# Mutating a minibinder against DNA polymerase III subunit chi

A tryptophan is the most distinctive residue at this site on DNA polymerase III subunit chi from Acidobacteriota. It sits in a helix alongside a phenylalanine and a pair of aspartates. The binder was a 79-residue minibinder. All the structures here were modeled, so read every effect on binding as a prediction rather than a measurement.

Target sequence: MARLELHPLPGAKRAAEVADLAARLHGERRRVVIWVSDEGRARILDDFLWTSDKLAFLPHAVWAEGVDVADEPVVLVSRPANPNRADVLLVGDGLPPLDWAASFAEVHDLVAPGEAGEERRAHWQQLTSSGADAEPTR

Starting binder: MNLEGMTLEEQLKELLRIRDELEERLEAVPGPNNLEPYIESPGEDWDDDTIKKITLYTQIAFVNKMIYKVRKKIRRNAQ

Co-folded model of the target and the binder:
């Protein structure tokens, strides 16, 4: 069962908030997979992460079939995979498949106010168990 | 991959110099100095200055990746 953390997204700065959250999780020694909706978006976010710098880079890599990223603490994926054996999923953009997201110990997403945020909340409601020993969702 | 007889410390100095040059060129292009607006609106019809900024950001990202790899090797060798 995945623990779901929904963080407020106060404006249109999703990539910056994803970078901040990924850096905090990395600072806590967590291994992270970042979901991105497609390869083009993954490349753009990857460039942003390498250029959004303060003083130190967030170590990370983009995964594709045949790329060895097993030793990377943060990995961007655009398909359901866990190539660095992460226990944390962070949603970069889009919405990942629920049964794959449920395979992580923790899931973090950023939720804007209004209709866009309600759509994301509705997606994640299907993941949350009832709080009793209910049958897990996949 | 740079294999031409530079030490890791020399490679790092050269990469830092290249990054400084690229950042100076980036500042010379009009427009915002971050990619965030372009990330949030991919596929927009971008003007020439925006394309130049994106190109420079991609080059800086590549250099930053190389700096990371060289620093990792330096740390490994210091153990």

In the starting model, binder helix 2 lay against the target's K13, A15, I44, D47 and F48. Binder helix 3 ran past target D46, D47, W50 and T51, reaching the loop residues F57, P59 and D71. Each candidate was made from the best design so far and compared with it.

## Y57F

Y57F appeared to improve predicted binding. The binder's Y57, in helix 3, had rested against target T51, whereas phenylalanine only grazed it. Losing the hydroxyl might have made the ring easier to bury, but the contacts did not explain the gain. The mutation was kept.

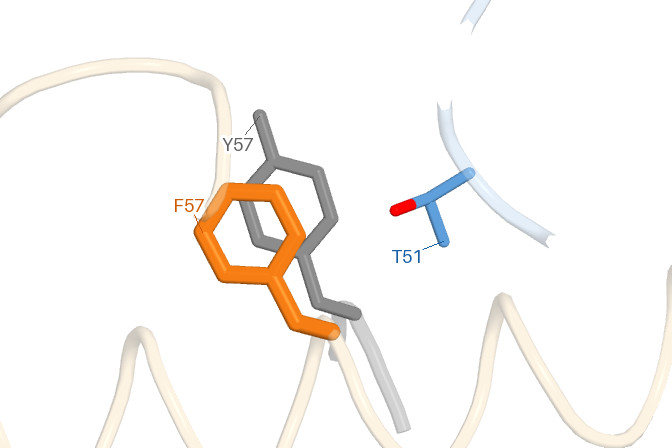
Y57F beside target T51, with the old side chain gray, the new one orange and target residues blue. Each close-up shows one of several predicted models, with close polar atoms joined by dashes; the text follows the consensus of the predictions, so the two can differ.

## Q59E

With Q59E, the complex was predicted to form about as readily as before. Neither glutamine nor glutamate at this helix 3 position held a steady contact with the target, so the added charge had no obvious partner there. The mutation was not kept.

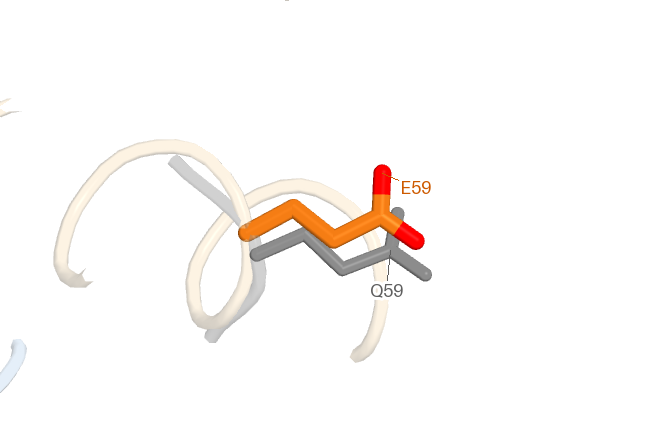
Q59E, with no target residue close enough to draw.

## E40Y and A61M

Predicted affinity after E40Y and A61M turned out far lower. Binder E40, in helix 2, had brushed target A12, R14 and A15, while A61, in helix 3, sat against target D47. The candidate could not be placed on the target with confidence. Methionine may have been too large for the space alanine occupied, though tyrosine could also have been responsible. Both were dropped.

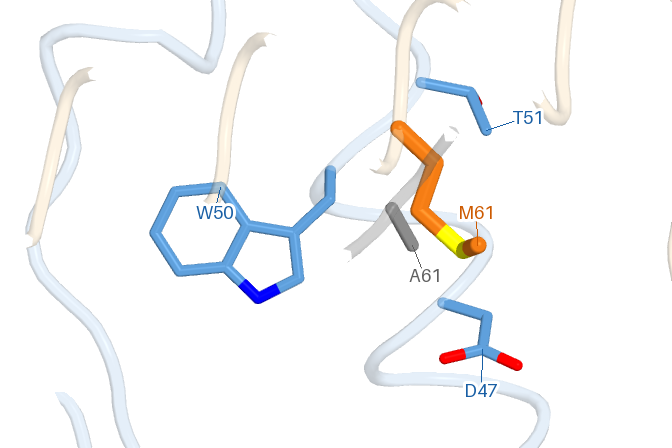
A61M near target D47, W50 and T51.

## N33D and I39V

What N33D and I39V did to modeled binding was improve it greatly. Binder position 33, in a loop, had no steady target contact before or after. In helix 2, V39 kept isoleucine's contacts with target A15, I44 and F48, along with the backbone hydrogen bond to R41.

Elsewhere, binder Y38 settled against target I44, binder F57 met target T51, and binder Y68 gained a hydrogen bond to target E72. Binder T58 lost its hydrogen bond to target D47. Valine is one carbon smaller and may have let the helix seat more snugly, but neither mutation was tested alone. Both were carried forward.

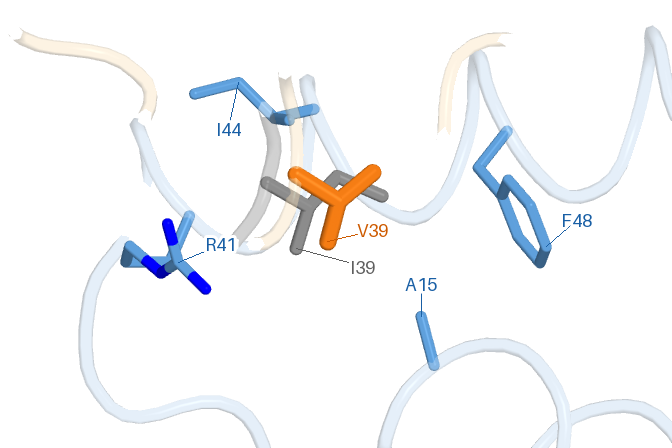
I39V among target A15, R41, I44 and F48.

## N64R and Y68I

In a word, the prediction for N64R with Y68I was worse, and by a wide margin. Both sat in binder helix 3. N64 had lain against target W50 and hydrogen-bonded to its backbone. Y68 had covered target W50, P59 and E72, with a hydrogen bond to the last.

No reliable binding arrangement emerged afterward. Arginine was plausibly too long to reproduce the amide's geometry, and isoleucine lacks both the ring and the hydroxyl. Their effects could not be separated, and neither was kept.

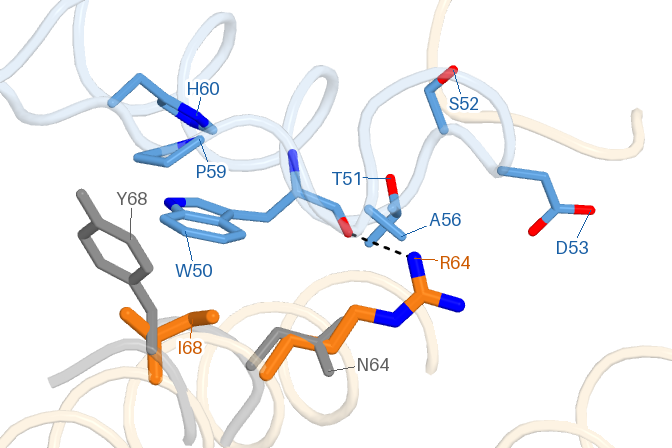
N64R and Y68I near target W50, T51, P59 and H60.

## L35I, I60V and R76F

L35I, I60V and R76F together appeared to impair predicted binding severely. Binder L35, in helix 2, had nestled against target D47 and F48, but isoleucine only skimmed F48. In helix 3, I60 had leaned on target T51, whereas valine just brushed W50 and T51. F76 lost arginine's faint contact with target D71.

The binder shifted, bringing its E36 and P37 onto target A15 while its V39 left target A15, I44 and F48. Looser hydrophobic packing was a reasonable explanation, though no single mutation could be blamed. All were discarded.

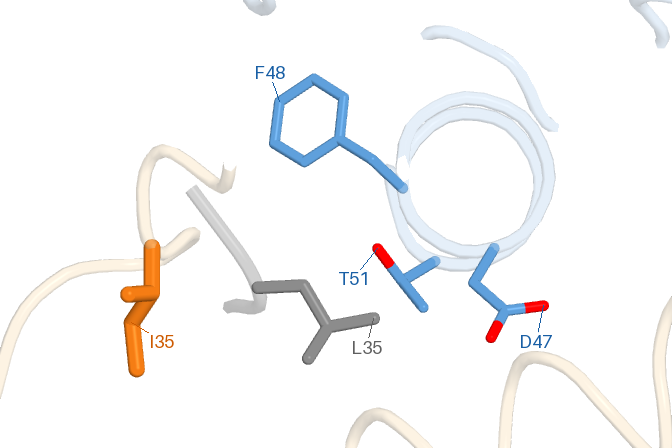
L35I near target D47, F48 and T51.

## E36Q and K72Y

With E36Q and K72Y, the complex was predicted to form less readily. In binder helix 2, Q36 kept glutamate's contact with target K13, traded F48 for A15 and hydrogen-bonded to the backbone of A16. In helix 3, K72 had formed salt bridges with target D71 and E72, while tyrosine found no steady partner.

Binder Y38 and P42 also left target I44. Removing a positive charge beside an acidic loop may have outweighed the gains, which included a salt bridge from binder E23 to target K54. The pair was dropped.

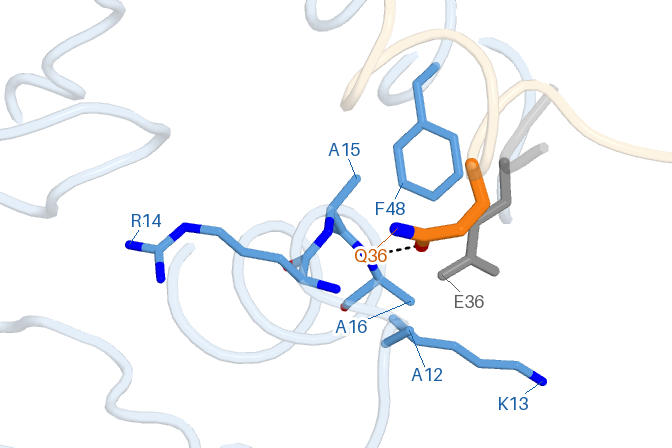
E36Q near target K13, A15, A16 and F48.

## Q59E with D33 and V39 in place

Predicted affinity after Q59E turned out far lower on this background. Position 59 again made no steady target contact, yet binder L35 lost target D47 and F48, V39 lost target A15, and P37 moved onto target A15 and I44.

The same mutation had been neutral earlier, so its effect seemed to depend on the surrounding sequence or on variation in the modeling. It was not kept.

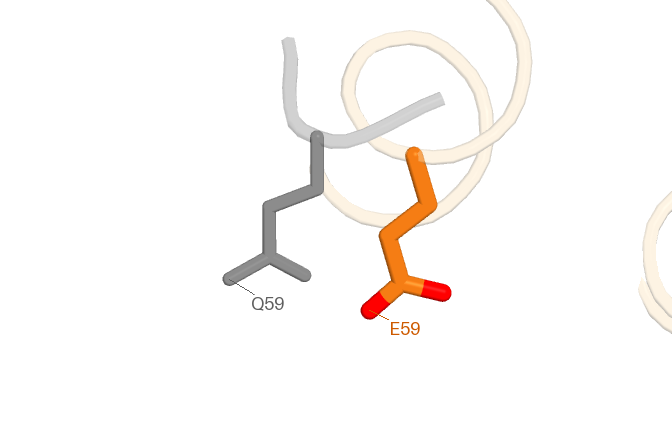
Q59E, with no target residue within drawing range.

## T50S

What T50S did to computed binding was reduce it sharply. Neither side chain at this binder helix 3 position touched the target steadily. Even so, binder L35 lost target D47 and V39 lost target A15 and I44, while binder E36 and P37 gained contact with A15.

The missing methyl group may have mattered within the binder, but the contacts offered no direct cause. Threonine stayed.

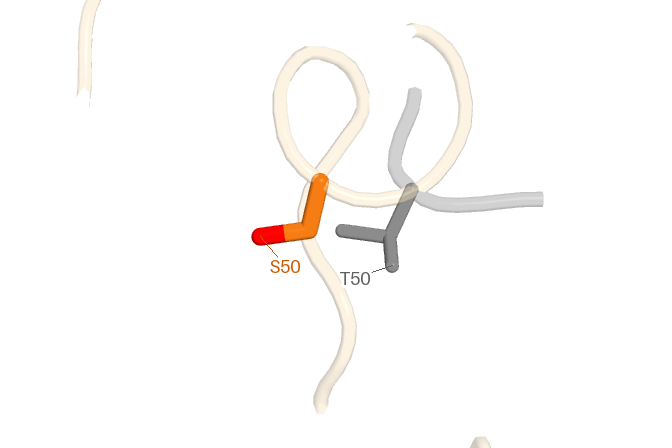
T50S, with no target residue near enough to show.

## W46Y

The short verdict on W46Y was much worse predicted binding. This binder loop position had no steady target contact with either ring. The binder nevertheless moved: its L35 left target D47 and F48, its V39 left target A15, and its P37 came against target A15 and I44.

Helix 2 had rearranged much as it did with the preceding Q59E, again without a clear local reason. The candidate was set aside.

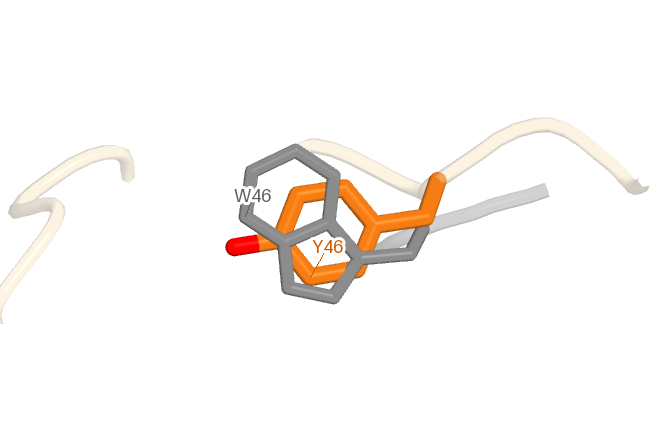
W46Y, with no target residue close enough to appear.

## N34S, W46Y and T58I

N34S, W46Y and T58I together appeared to improve predicted binding. Binder loop position 34 went from no steady contact to a light touch on target F48, and Y46 remained without a target partner. In helix 3, T58 had only grazed target D47, whereas isoleucine sat firmly against it. Binder E36 also gained contact with target A15.

The larger side chain at 58 may have filled a gap, but that mutation was never isolated. Since W46Y had fared badly alone, its companions presumably offset it or changed its effect. All three were carried forward.

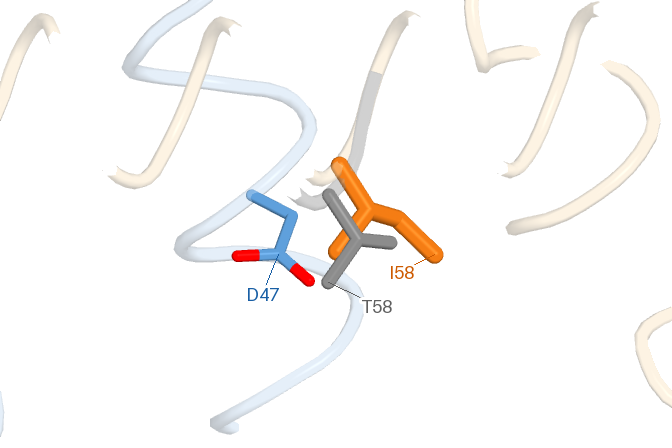
T58I beside target D47.

## L35E

With L35E, the complex was predicted to form far less readily. Binder L35 had covered target D47 and F48, but glutamate kept only a marginal contact with F48. Binder I58 lost target D47 as well.

A carboxylate is costly to bury against a phenyl ring and would tend to repel the nearby aspartate, which could account for the result. Leucine stayed.

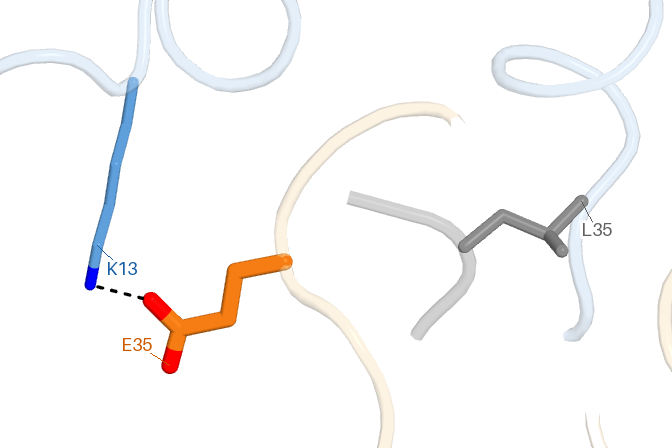
L35E with target K13, showing the old binder laid onto the new pose.

## E36W

Predicted affinity after E36W turned out lower. By this point, binder E36 lay against target K13 and A15 and hydrogen-bonded to the backbone of A15 and A16. Tryptophan touched target K13 and F48 but made none of those bonds.

A carboxylate can accept hydrogen bonds from backbone NH groups, and an indole's extra surface apparently did not compensate. Glutamate was retained.

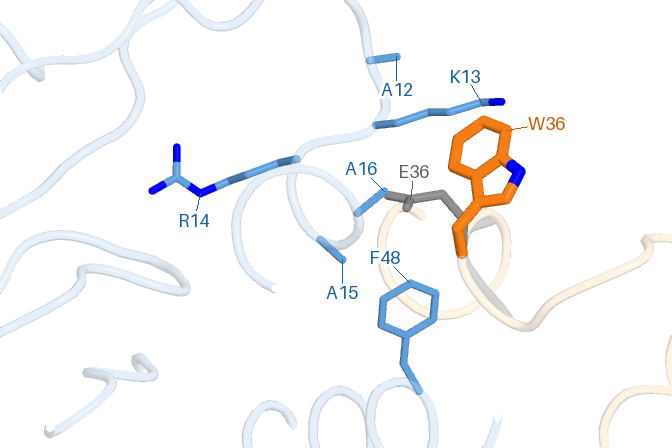
E36W near target K13, A15, A16 and F48.

## E36A and K65E

What E36A and K65E did to modeled binding was reduce it drastically. Alanine lost all of binder E36's steady target contacts. In helix 3, E65 still lay against target W50 but lacked lysine's salt bridges to D46 and D47.

The binder shifted, and its I58 and I60 lost target D47 and T51, respectively. Charge reversal beside the aspartates was a likely contributor, although the lost backbone hydrogen bonds could have mattered too. Neither mutation was kept.

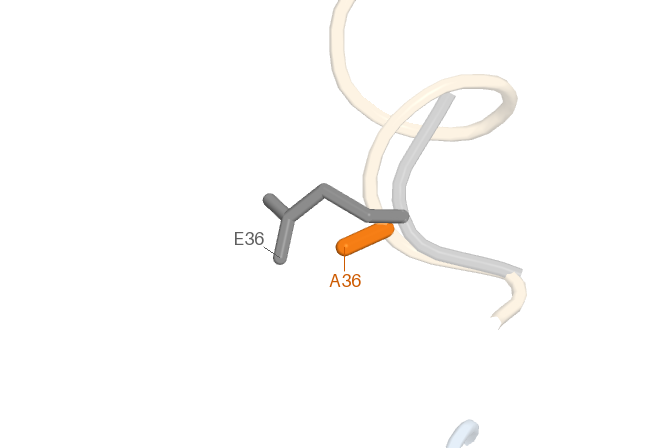
E36A with the old binder laid onto the new pose and no target residue close enough to draw.

## L26I, E36D and Y68L

Summed up briefly, L26I, E36D and Y68L were predicted to be far worse. Binder L26, in helix 1, had only brushed target K54. E36 had bonded to the target backbone, and Y68 had spanned target W50, F57, P59 and E72.

The model gave no trustworthy placement for this candidate. Aspartate may have been too short, and leucine could not supply tyrosine's flat face or its hydrogen bond to E72. The cause remained unresolved, and all three were dropped.

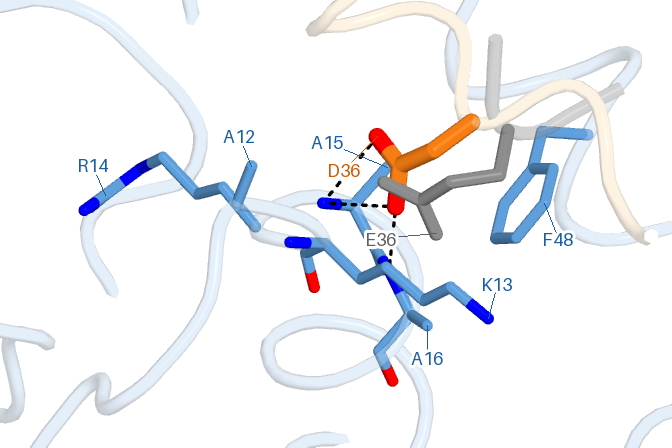
E36D near target K13, R14, A15 and A16.

## L35V

L35V appeared to weaken predicted binding greatly. Valine lost target D47 and only skimmed F48. Binder P37 moved onto target A15, I44 and F48, while binder V39 lost A15, I44 and its backbone hydrogen bond to R41.

Valine, like isoleucine in the earlier combination, branches close to the backbone. Hydrophobicity alone was evidently insufficient, and leucine's shape probably mattered. The mutation was not kept.

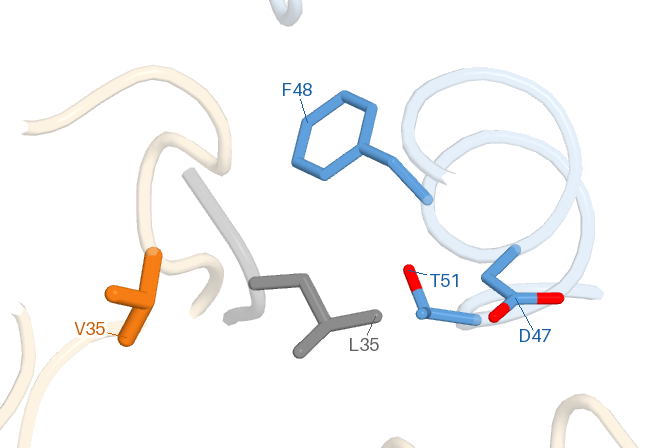
L35V near target D47, F48 and T51.

## The best design and what the target wants

The overall best design carried N33D, N34S, I39V, W46Y, Y57F and T58I. Its predicted binding was far better than the starting design's, and its interface was modeled with confidence.

Final binder: MNLEGMTLEEQLKELLRIRDELEERLEAVPGPDSLEPYVESPGEDYDDDTIKKITLFIQIAFVNKMIYKVRKKIRRNAQ

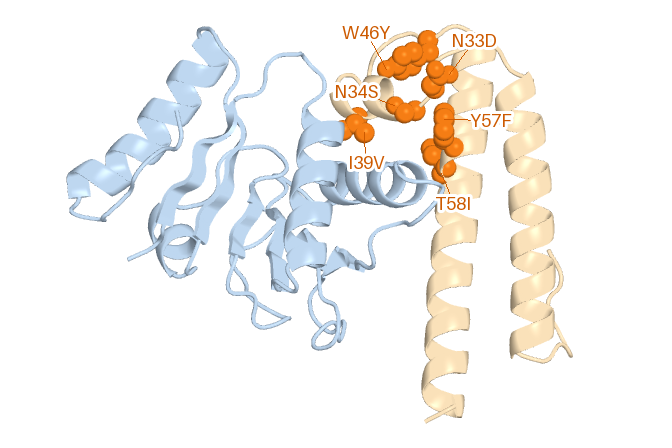
The whole final complex, with the target pale blue, the binder pale orange and side chains that differ from the start shown as orange spheres.

In binder helix 2, the predictions favored leucine at 35 against target D47 and F48, and glutamate at 36 reaching the backbone of target A15 and A16. A compact hydrophobic residue at 39 suited target A15, I44 and F48.

In helix 3, they favored binder F57 and I60 against target T51, with I58 and a small A61 against target D47. Binder N64 and Y68 supplied an amide and an aromatic ring around target W50. Lysines at 65 and 72 matched the target's acidic D46/D47 and D71/E72 patches. Apart from positions 35, 36 and 57, these preferences rested on contacts and combined mutations.

The predictions argued against acidic or β-branched residues at binder 35, bulk at 36, aliphatic replacements for Y68, and removing those lysines' positive charge. They also favored checking each mutation in its full sequence context, because even positions with no target contact could unsettle the modeled interface.